Engineer: The target is a DksA/TraR C4-type zinc finger domain protein from the Terrabacteria group. Its site spans several helices and a loop, and the binder is a nanobody, numbered sequentially rather than by an antibody scheme.

Target: MEATKISELRRALEQRQTEIQAEVDRMGDEIRSIGQDQGDEKGSLGNHFAEDGTNVTEAERLSTIGDDLREVLAQIEGAIGRLDDGTYGACQRCGKPINPERLEAFPYVAYDIDCQTILERENALRAGR

Starting nanobody: QVQLQESGGGLVQAGGSLRLSCAASEHLWDFIIMGWFRQAPGKEREFVAAITTIGDRTYYADSVKGRFTISRDNAKRTQYLQMSSLKPEDTAVYYCAAGNRPDYVDSPEEYKYWGQGTQVTVSS

Predicted complex (target, then binder):
């Protein structure tokens, strides 16, 4: 991979990482604020915990979205690390080169498609028994 | 409440053009993959197009290649599907979707969040 392409890719990944991290932080603050409203409900007849069920549902929804974004962050951080270490483009399971067309489509992937399929099957069998 | 909102659907004659828009909430705009799917009556939801949020790589179903163009406007948190040379077979409800799994851009299972859909009807 040419140095100019590596630099452009790194910049795009870093920009995306910054944007997602900021959103995750903002959502964390929002969830914390909702949690403070909930913190007194067991100790009193709570106007503030019973005001409306949408606060609890919203906190749960934000938490789920936040978990998804953290997963995206982990993939991006891994890809940036591999660019830094000079290992970018090698499958992290089998060590073989990842198909360049796959990397163009999904620059953050750590595995070739065969290894990704194996890992997903292993996870499904572990969860699905 | 609404995380993805499609607009721009309608009735158009064969050979015509239409531009669909999908406004995304700030929470969903940070996802890796944005896509369009469609569903005709009595059929399964099928892939139309997708665009990555990193590198702006575009993907199209064979049935729409050369006629449809997907794009996005980062400042407006909006993706677009420009449809040209429309055919009666393009008649369907079109759905905007967002997902964070990178392996199968054309599989609905890769997309966690969906809009409510916008009807496109192409008359002969």

Analyst: All structures and changes in binding here are computed predictions, with no measurement to confirm them. Each variant is built on the best design so far, the incumbent, and compared with it.

Engineer: What about Asp30 to Gly in CDR1 and Tyr113 to Ser in CDR3? Asp30 forms a salt bridge with target Arg16, while Tyr113 rests on target Ile65 and hydrogen-bonds to target Asp68.

Analyst: The variant scores far below the starting design and has no reliable pose. Both substitutions strip away interacting side chains, and glycine may also loosen the loop, so either could be responsible.

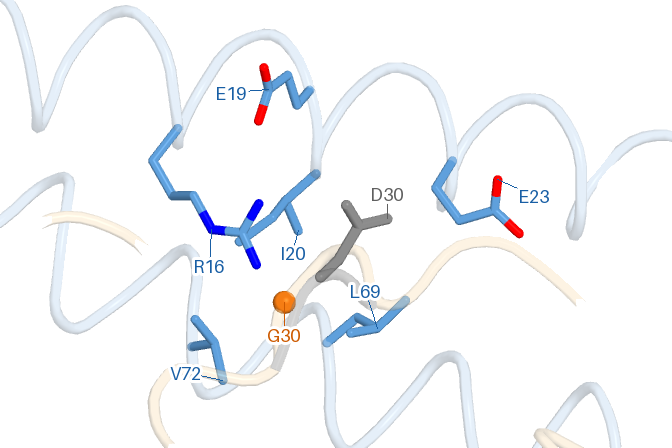
Asp30 to Gly, overlaid on the earlier pose near target Arg16 and Ile20, with the old side chain gray, the new orange and target residues blue. Only one of the repeated predictions is pictured each time, with dashes for its possible hydrogen bonds; only those that persist from model to model count as bonds in the text.

Engineer: Suppose Tyr113 goes to Val, along with Val105 to Ile. Val105 lies against target Phe106.

Analyst: That scores below the incumbent, and its placement is uncertain. Valine can reproduce neither tyrosine's reach nor its hydrogen bond, though the larger isoleucine might also crowd target Phe106.

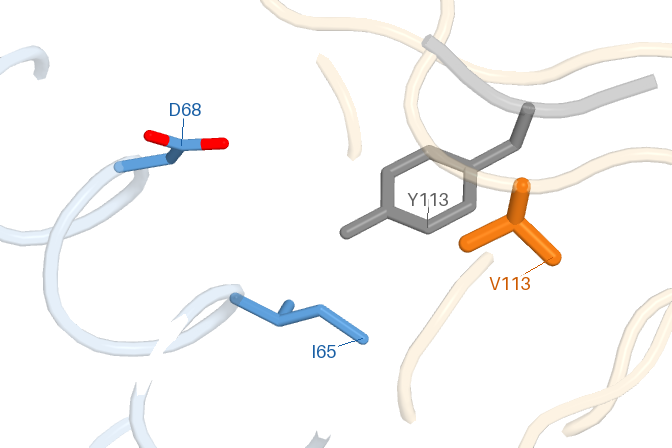
Tyr113 to Val, beside target Ile65 and Asp68.

Engineer: And Thr52 to Asn in CDR2, with Tyr104 to Lys in CDR3? Thr52 grazes target Ala105, and Tyr104 leans on target Ile113.

Analyst: This pair scores far below the incumbent. With no dependable pose, I can only suggest that asparagine or the new positive charge suits these nonpolar neighbors poorly.

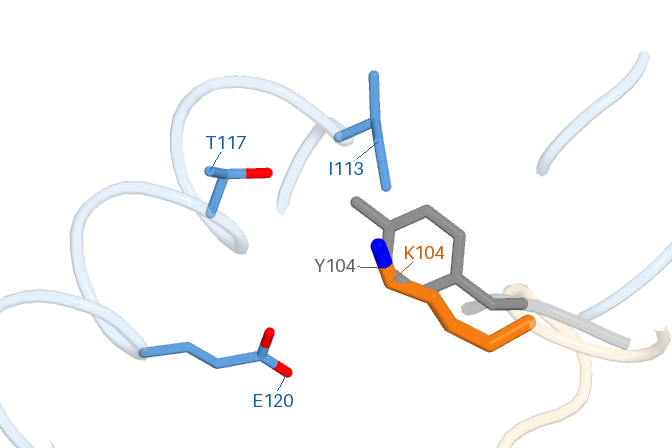
Tyr104 to Lys, overlaid on the earlier pose near target Ile113, Thr117 and Glu120.

Engineer: Take Ile54 to Ala and Arg101 to Pro. Ile54 contacts target Arg16, Pro107 and Tyr108, and Arg101 forms a salt bridge with target Glu120.

Analyst: The result scores far below the incumbent, without a trustworthy complex. Alanine offers less surface, while proline removes a charge and restricts the CDR3 backbone. Either could be costly.

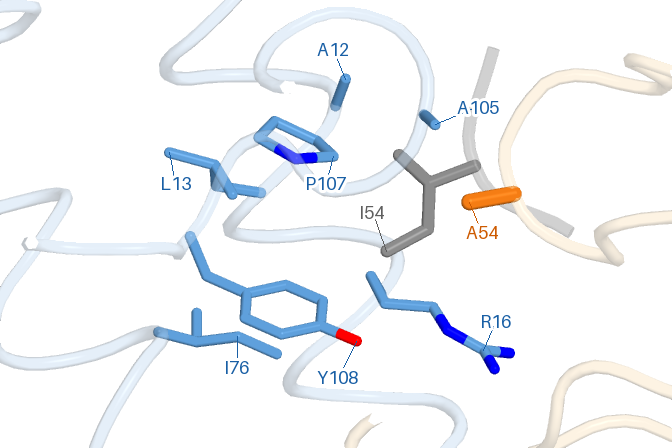
Ile54 to Ala, among target Arg16, Pro107 and Tyr108.

Engineer: How do Thr53 to Asp and Tyr104 to Asn fare? Thr53 hydrogen-bonds to target Arg16, and Tyr104 still meets target Ile113.

Analyst: They score above the starting design and are carried forward. Asp53 makes a salt bridge with target Arg16, while Asn104 has no stable contact. The charge pair is a plausible reason, but neither substitution is tested alone.

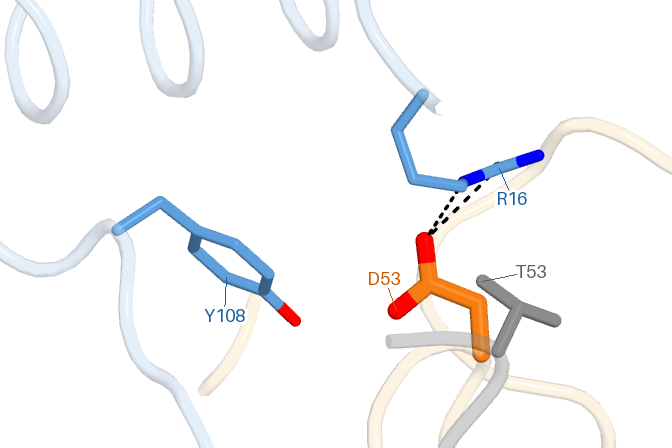
Thr53 to Asp, beside target Arg16 and Tyr108.

Engineer: Consider His27 to Arg and Lys112 to Arg. His27 hydrogen-bonds to target Glu23 and Glu30 and touches target Met27. Lys112 pairs with target Asp68.

Analyst: This variant scores far below the new incumbent and cannot be placed reliably. Arginine looks suited to such acidic partners, so its size or geometry may be the problem at either position.

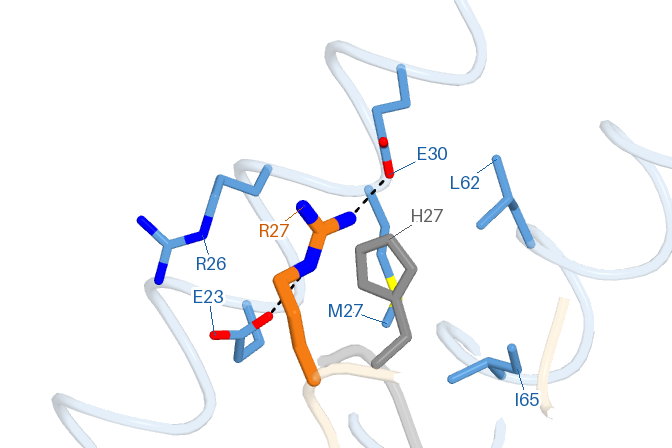
His27 to Arg, near target Glu23, Met27 and Glu30.

Engineer: What of Tyr59 to Val and Arg101 to Tyr? Tyr59 brushes target Ala105 and Phe106, and Arg101 has its bridge to target Glu120.

Analyst: Together they score far below the incumbent, leaving the binding mode unresolved. Losing the charge at binder position 101 may matter, as may removing the ring at 59.

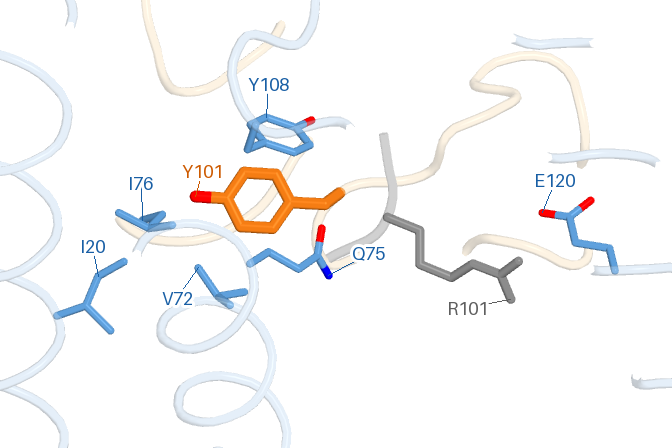
Arg101 to Tyr, with target Gln75, Tyr108 and Glu120.

Engineer: Within CDR1, how about Glu26 to Arg and Ile32 to Val? Glu26 sits near the like-charged target Glu30, and Ile32 touches target Val72, Phe106 and Tyr108.

Analyst: The variant scores about level with the incumbent, which stays. The new arginine bridges to target Glu23 and Glu30 but approaches the target's own Arg26, and Val32 loses target Phe106. Gains and losses may cancel.

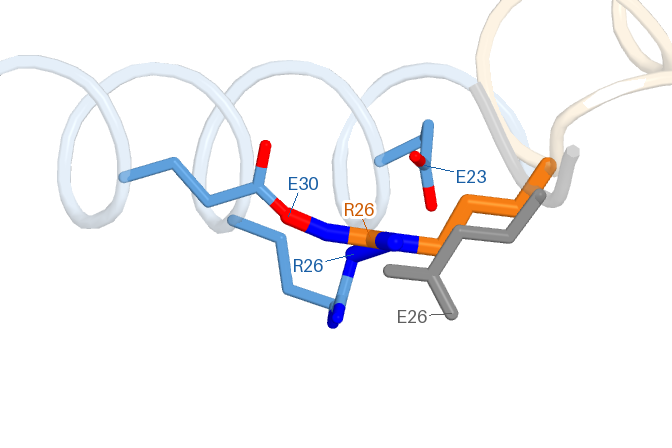
Glu26 to Arg, facing target Glu23, Arg26 and Glu30.

Engineer: And Tyr59 to Phe with Pro102 to Ile? Tyr59 only skims the target, whereas Pro102 sits against target Phe106 and Val109.

Analyst: It scores about the same, so neither is kept. Both new side chains meet target Phe106, but Ile102 lacks the contact with target Val109. Nonpolar contact seems to be redistributed with little net benefit.

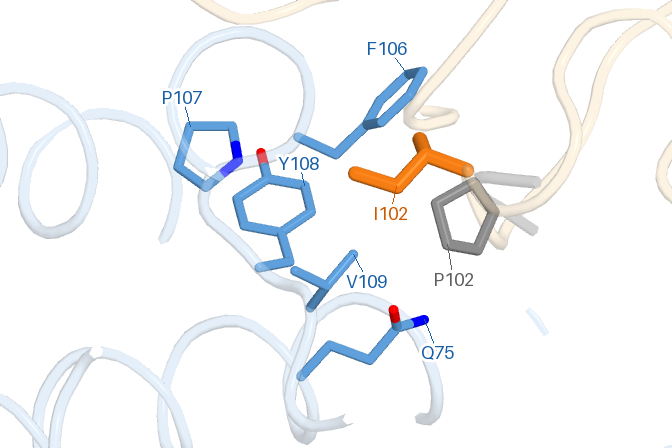
Pro102 to Ile, beside target Phe106 and Val109.

Engineer: What happens with Asn100 to His and Arg101 to Asn? Asn100 hydrogen-bonds to the backbone of target Asp68 and touches target Val72, while Arg101 pairs with target Glu120.

Analyst: They score far below the incumbent, and no convincing pose emerges. Every variant replacing Arg101 fares badly, which suggests it matters, although another substitution always accompanies the change.

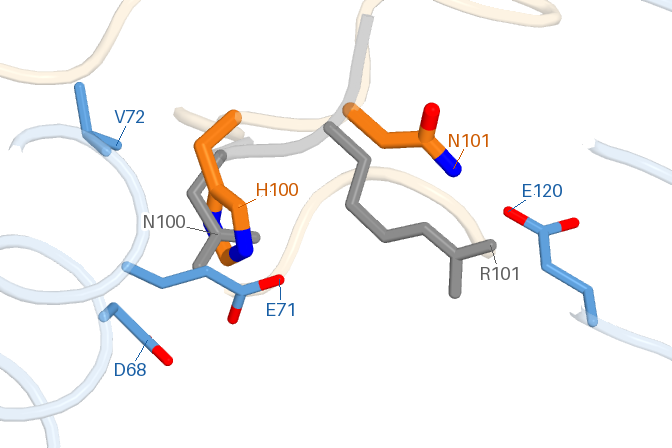
Asn100 to His and Arg101 to Asn, with target Asp68, Val72 and Glu120.

Engineer: Then Pro102 to Gln and Lys112 to Asn? The proline contacts target Phe106 and Val109, and the lysine bridges to target Asp68.

Analyst: That combination scores far below the incumbent, with its position unsettled. A polar amide may suit the hydrophobic patch poorly, and the short, neutral asparagine cannot replace a salt bridge.

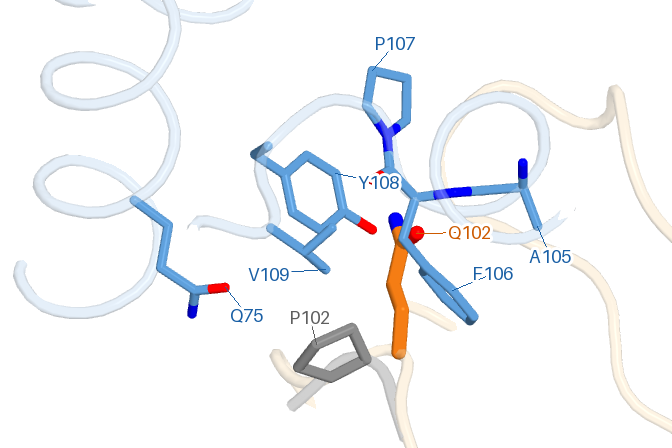
Pro102 to Gln, overlaid on the earlier pose near target Phe106 and Val109.

Engineer: How about Ile33 to Glu and Tyr113 to Leu? Ile33 touches target Phe106, and Tyr113 engages target Ile65 and Asp68.

Analyst: The variant scores far below the incumbent and yields no reliable contacts. Placing a carboxylate against a nonpolar ring is probably costly, and leucine lacks tyrosine's hydroxyl.

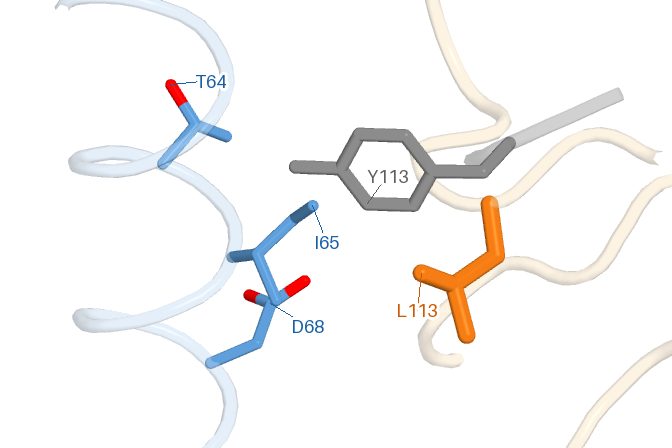
Tyr113 to Leu, near target Thr64, Ile65 and Asp68.

Engineer: Take Phe31 to Leu and Asp103 to Gly. Phe31 lies on target Ile65, Asp68 and Leu69. Asp103 bridges to target Arg102 and touches target Ile113.

Analyst: This scores above the incumbent and replaces it. Leu31 retains target Leu69, and Gly103 makes only glancing contacts. Elsewhere, binder Glu26 gains a salt bridge with target Arg26. The substituted positions both lose contacts, so these do not readily explain the gain.

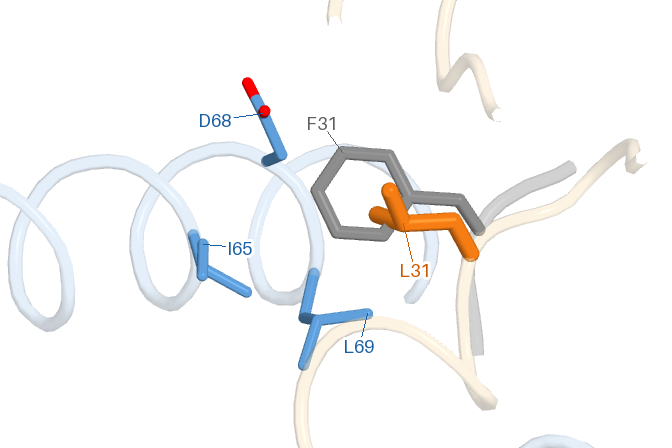
Phe31 to Leu, against target Ile65, Asp68 and Leu69.

Engineer: What about Asp30 to Leu and Gly55 to Thr? Asp30 pairs with target Arg16 but lies near target Glu23, and Gly55 has no consistent partner.

Analyst: The pair scores above the incumbent, and both are kept. Leu30 rests along target Arg16, Glu19, Ile20 and Glu23. Thr55 hydrogen-bonds to the backbone of target Glu104 and Ala105 and touches target Pro107. Relief of charge repulsion, added packing and the new bonds could all contribute.

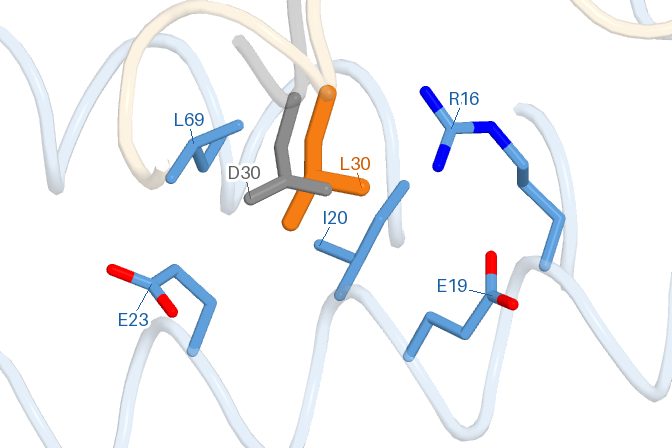
Asp30 to Leu, alongside target Arg16, Glu19, Ile20 and Glu23.

Engineer: Suppose Leu30, on that helix, goes to Val, with Tyr113 to Pro. The tyrosine still holds target Ile65 and Asp68.

Analyst: That scores far below the incumbent. Val30 touches target Arg16, Ile20 and Leu69, but Pro113 makes no lasting contact, and binder His27 loses its hydrogen bond to target Glu23. Losing Tyr113 is a likely cause, consistent with its other replacements, though none isolates it.

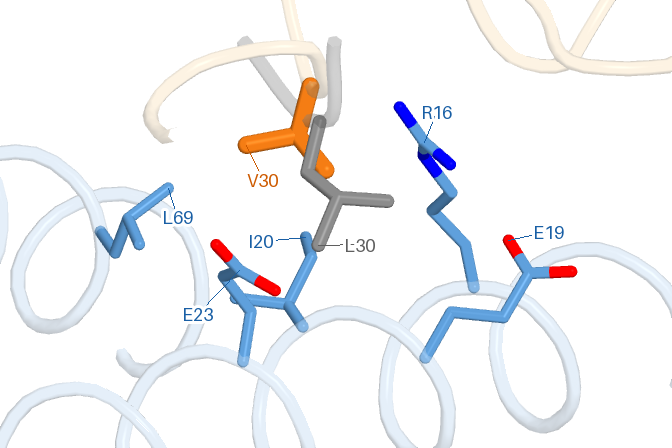
Leu30 to Val, near target Arg16, Ile20 and Leu69.

Engineer: And Asn100 to Lys with Gly103 to Leu? Asn100 now hydrogen-bonds to target Asp68 and Glu71, while Gly103 grazes target Arg102, Phe106 and Ile113.

Analyst: The variant scores on a par with the incumbent and is set aside. Lys100 forms salt bridges with both acids, and Leu103 reaches target Gln116. The cost of drawing charges out of water may offset their attraction.

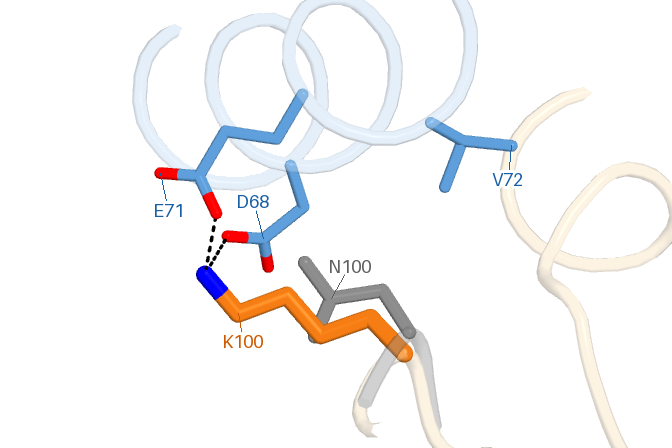
Asn100 to Lys, facing target Asp68, Glu71 and Val72.

Engineer: Consider Ile32 to Leu and Thr52 to Pro. Ile32 contacts target Val72, Phe106 and Tyr108, and Thr52 now rests on target Ala105 and Phe106.

Analyst: They score below the incumbent. Both positions lose target Phe106, and binder Thr55 loses its bond to the backbone of target Ala105. Proline may reshape CDR2, while leucine's different branching may fit less well.

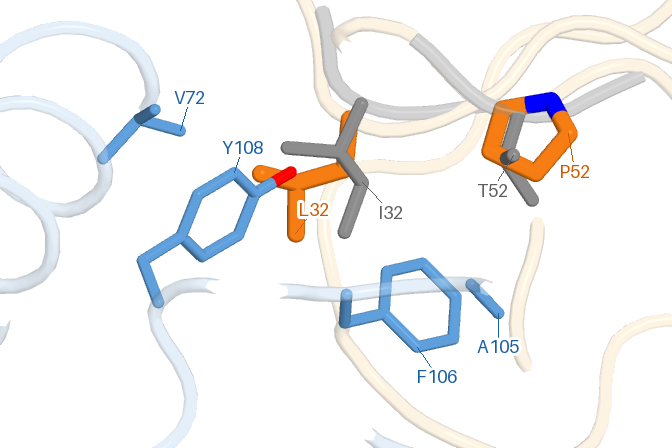
Ile32 to Leu and Thr52 to Pro, around target Val72, Ala105, Phe106 and Tyr108.

Engineer: What about Asp53 to Thr and Ile54 to Gln? Asp53 bridges to target Arg16, and Ile54 touches target Arg16 and Tyr108.

Analyst: This variant scores above the incumbent and succeeds it. The restored Thr53 hydrogen-bonds to target Arg16, while Gln54 lies against that arginine and bonds to the backbone of target Ala12. The new bond may help, and the salt bridge appears dispensable in this setting.

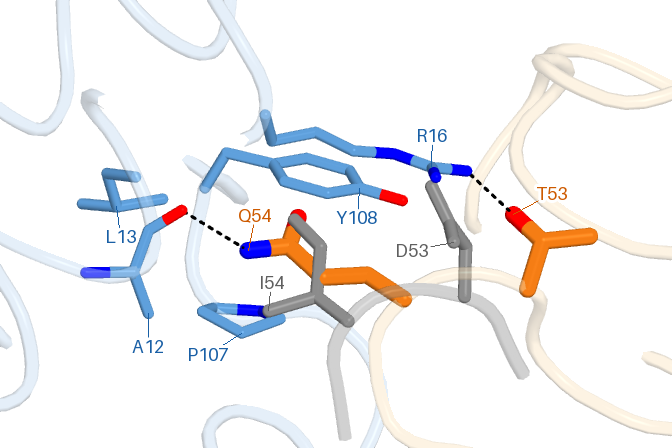
Ile54 to Gln and Asp53 to Thr, near target Ala12, Arg16 and Tyr108.

Engineer: Which design is best overall?

Analyst: That one, which scores far above the start and has a confidently predicted interface. It carries Asp30 to Leu, Phe31 to Leu, Ile54 to Gln, Gly55 to Thr, Asp103 to Gly and Tyr104 to Asn.

Final nanobody: QVQLQESGGGLVQAGGSLRLSCAASEHLWLLIIMGWFRQAPGKEREFVAAITTQTDRTYYADSVKGRFTISRDNAKRTQYLQMSSLKPEDTAVYYCAAGNRPGNVDSPEEYKYWGQGTQVTVSS

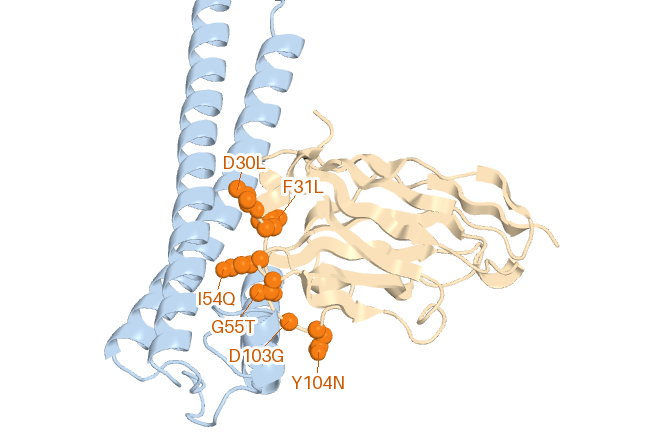
The final complex, with the target pale blue, the binder pale orange and side chains that differ from the start as orange spheres.

Engineer: So what does this target want from a binder?

Analyst: The predictions favor leucines at binder positions 30 and 31, against target Ile20 and Leu69, and a close fit around target Phe106 from binder Ile32, Thr52, Pro102 and Val105. In CDR2 they favor neutral hydrogen-bonding side chains: Thr53 for target Arg16, with Gln54 and Thr55 reaching the target's backbone.

They also favor keeping binder Tyr113 and Lys112 at target Asp68, binder Arg101 near target Glu120, and binder His27 by target Glu23 and Glu30. Since substitutions come in pairs, these individual roles remain inferences.

The changes to avoid appear to be replacing those residues, putting a charge at binder position 33 or an amide at 102, and introducing proline at 52, 101 or 113. Extra salt bridges do not reliably improve predicted binding, so a side chain's fit seems to matter at least as much as its charge.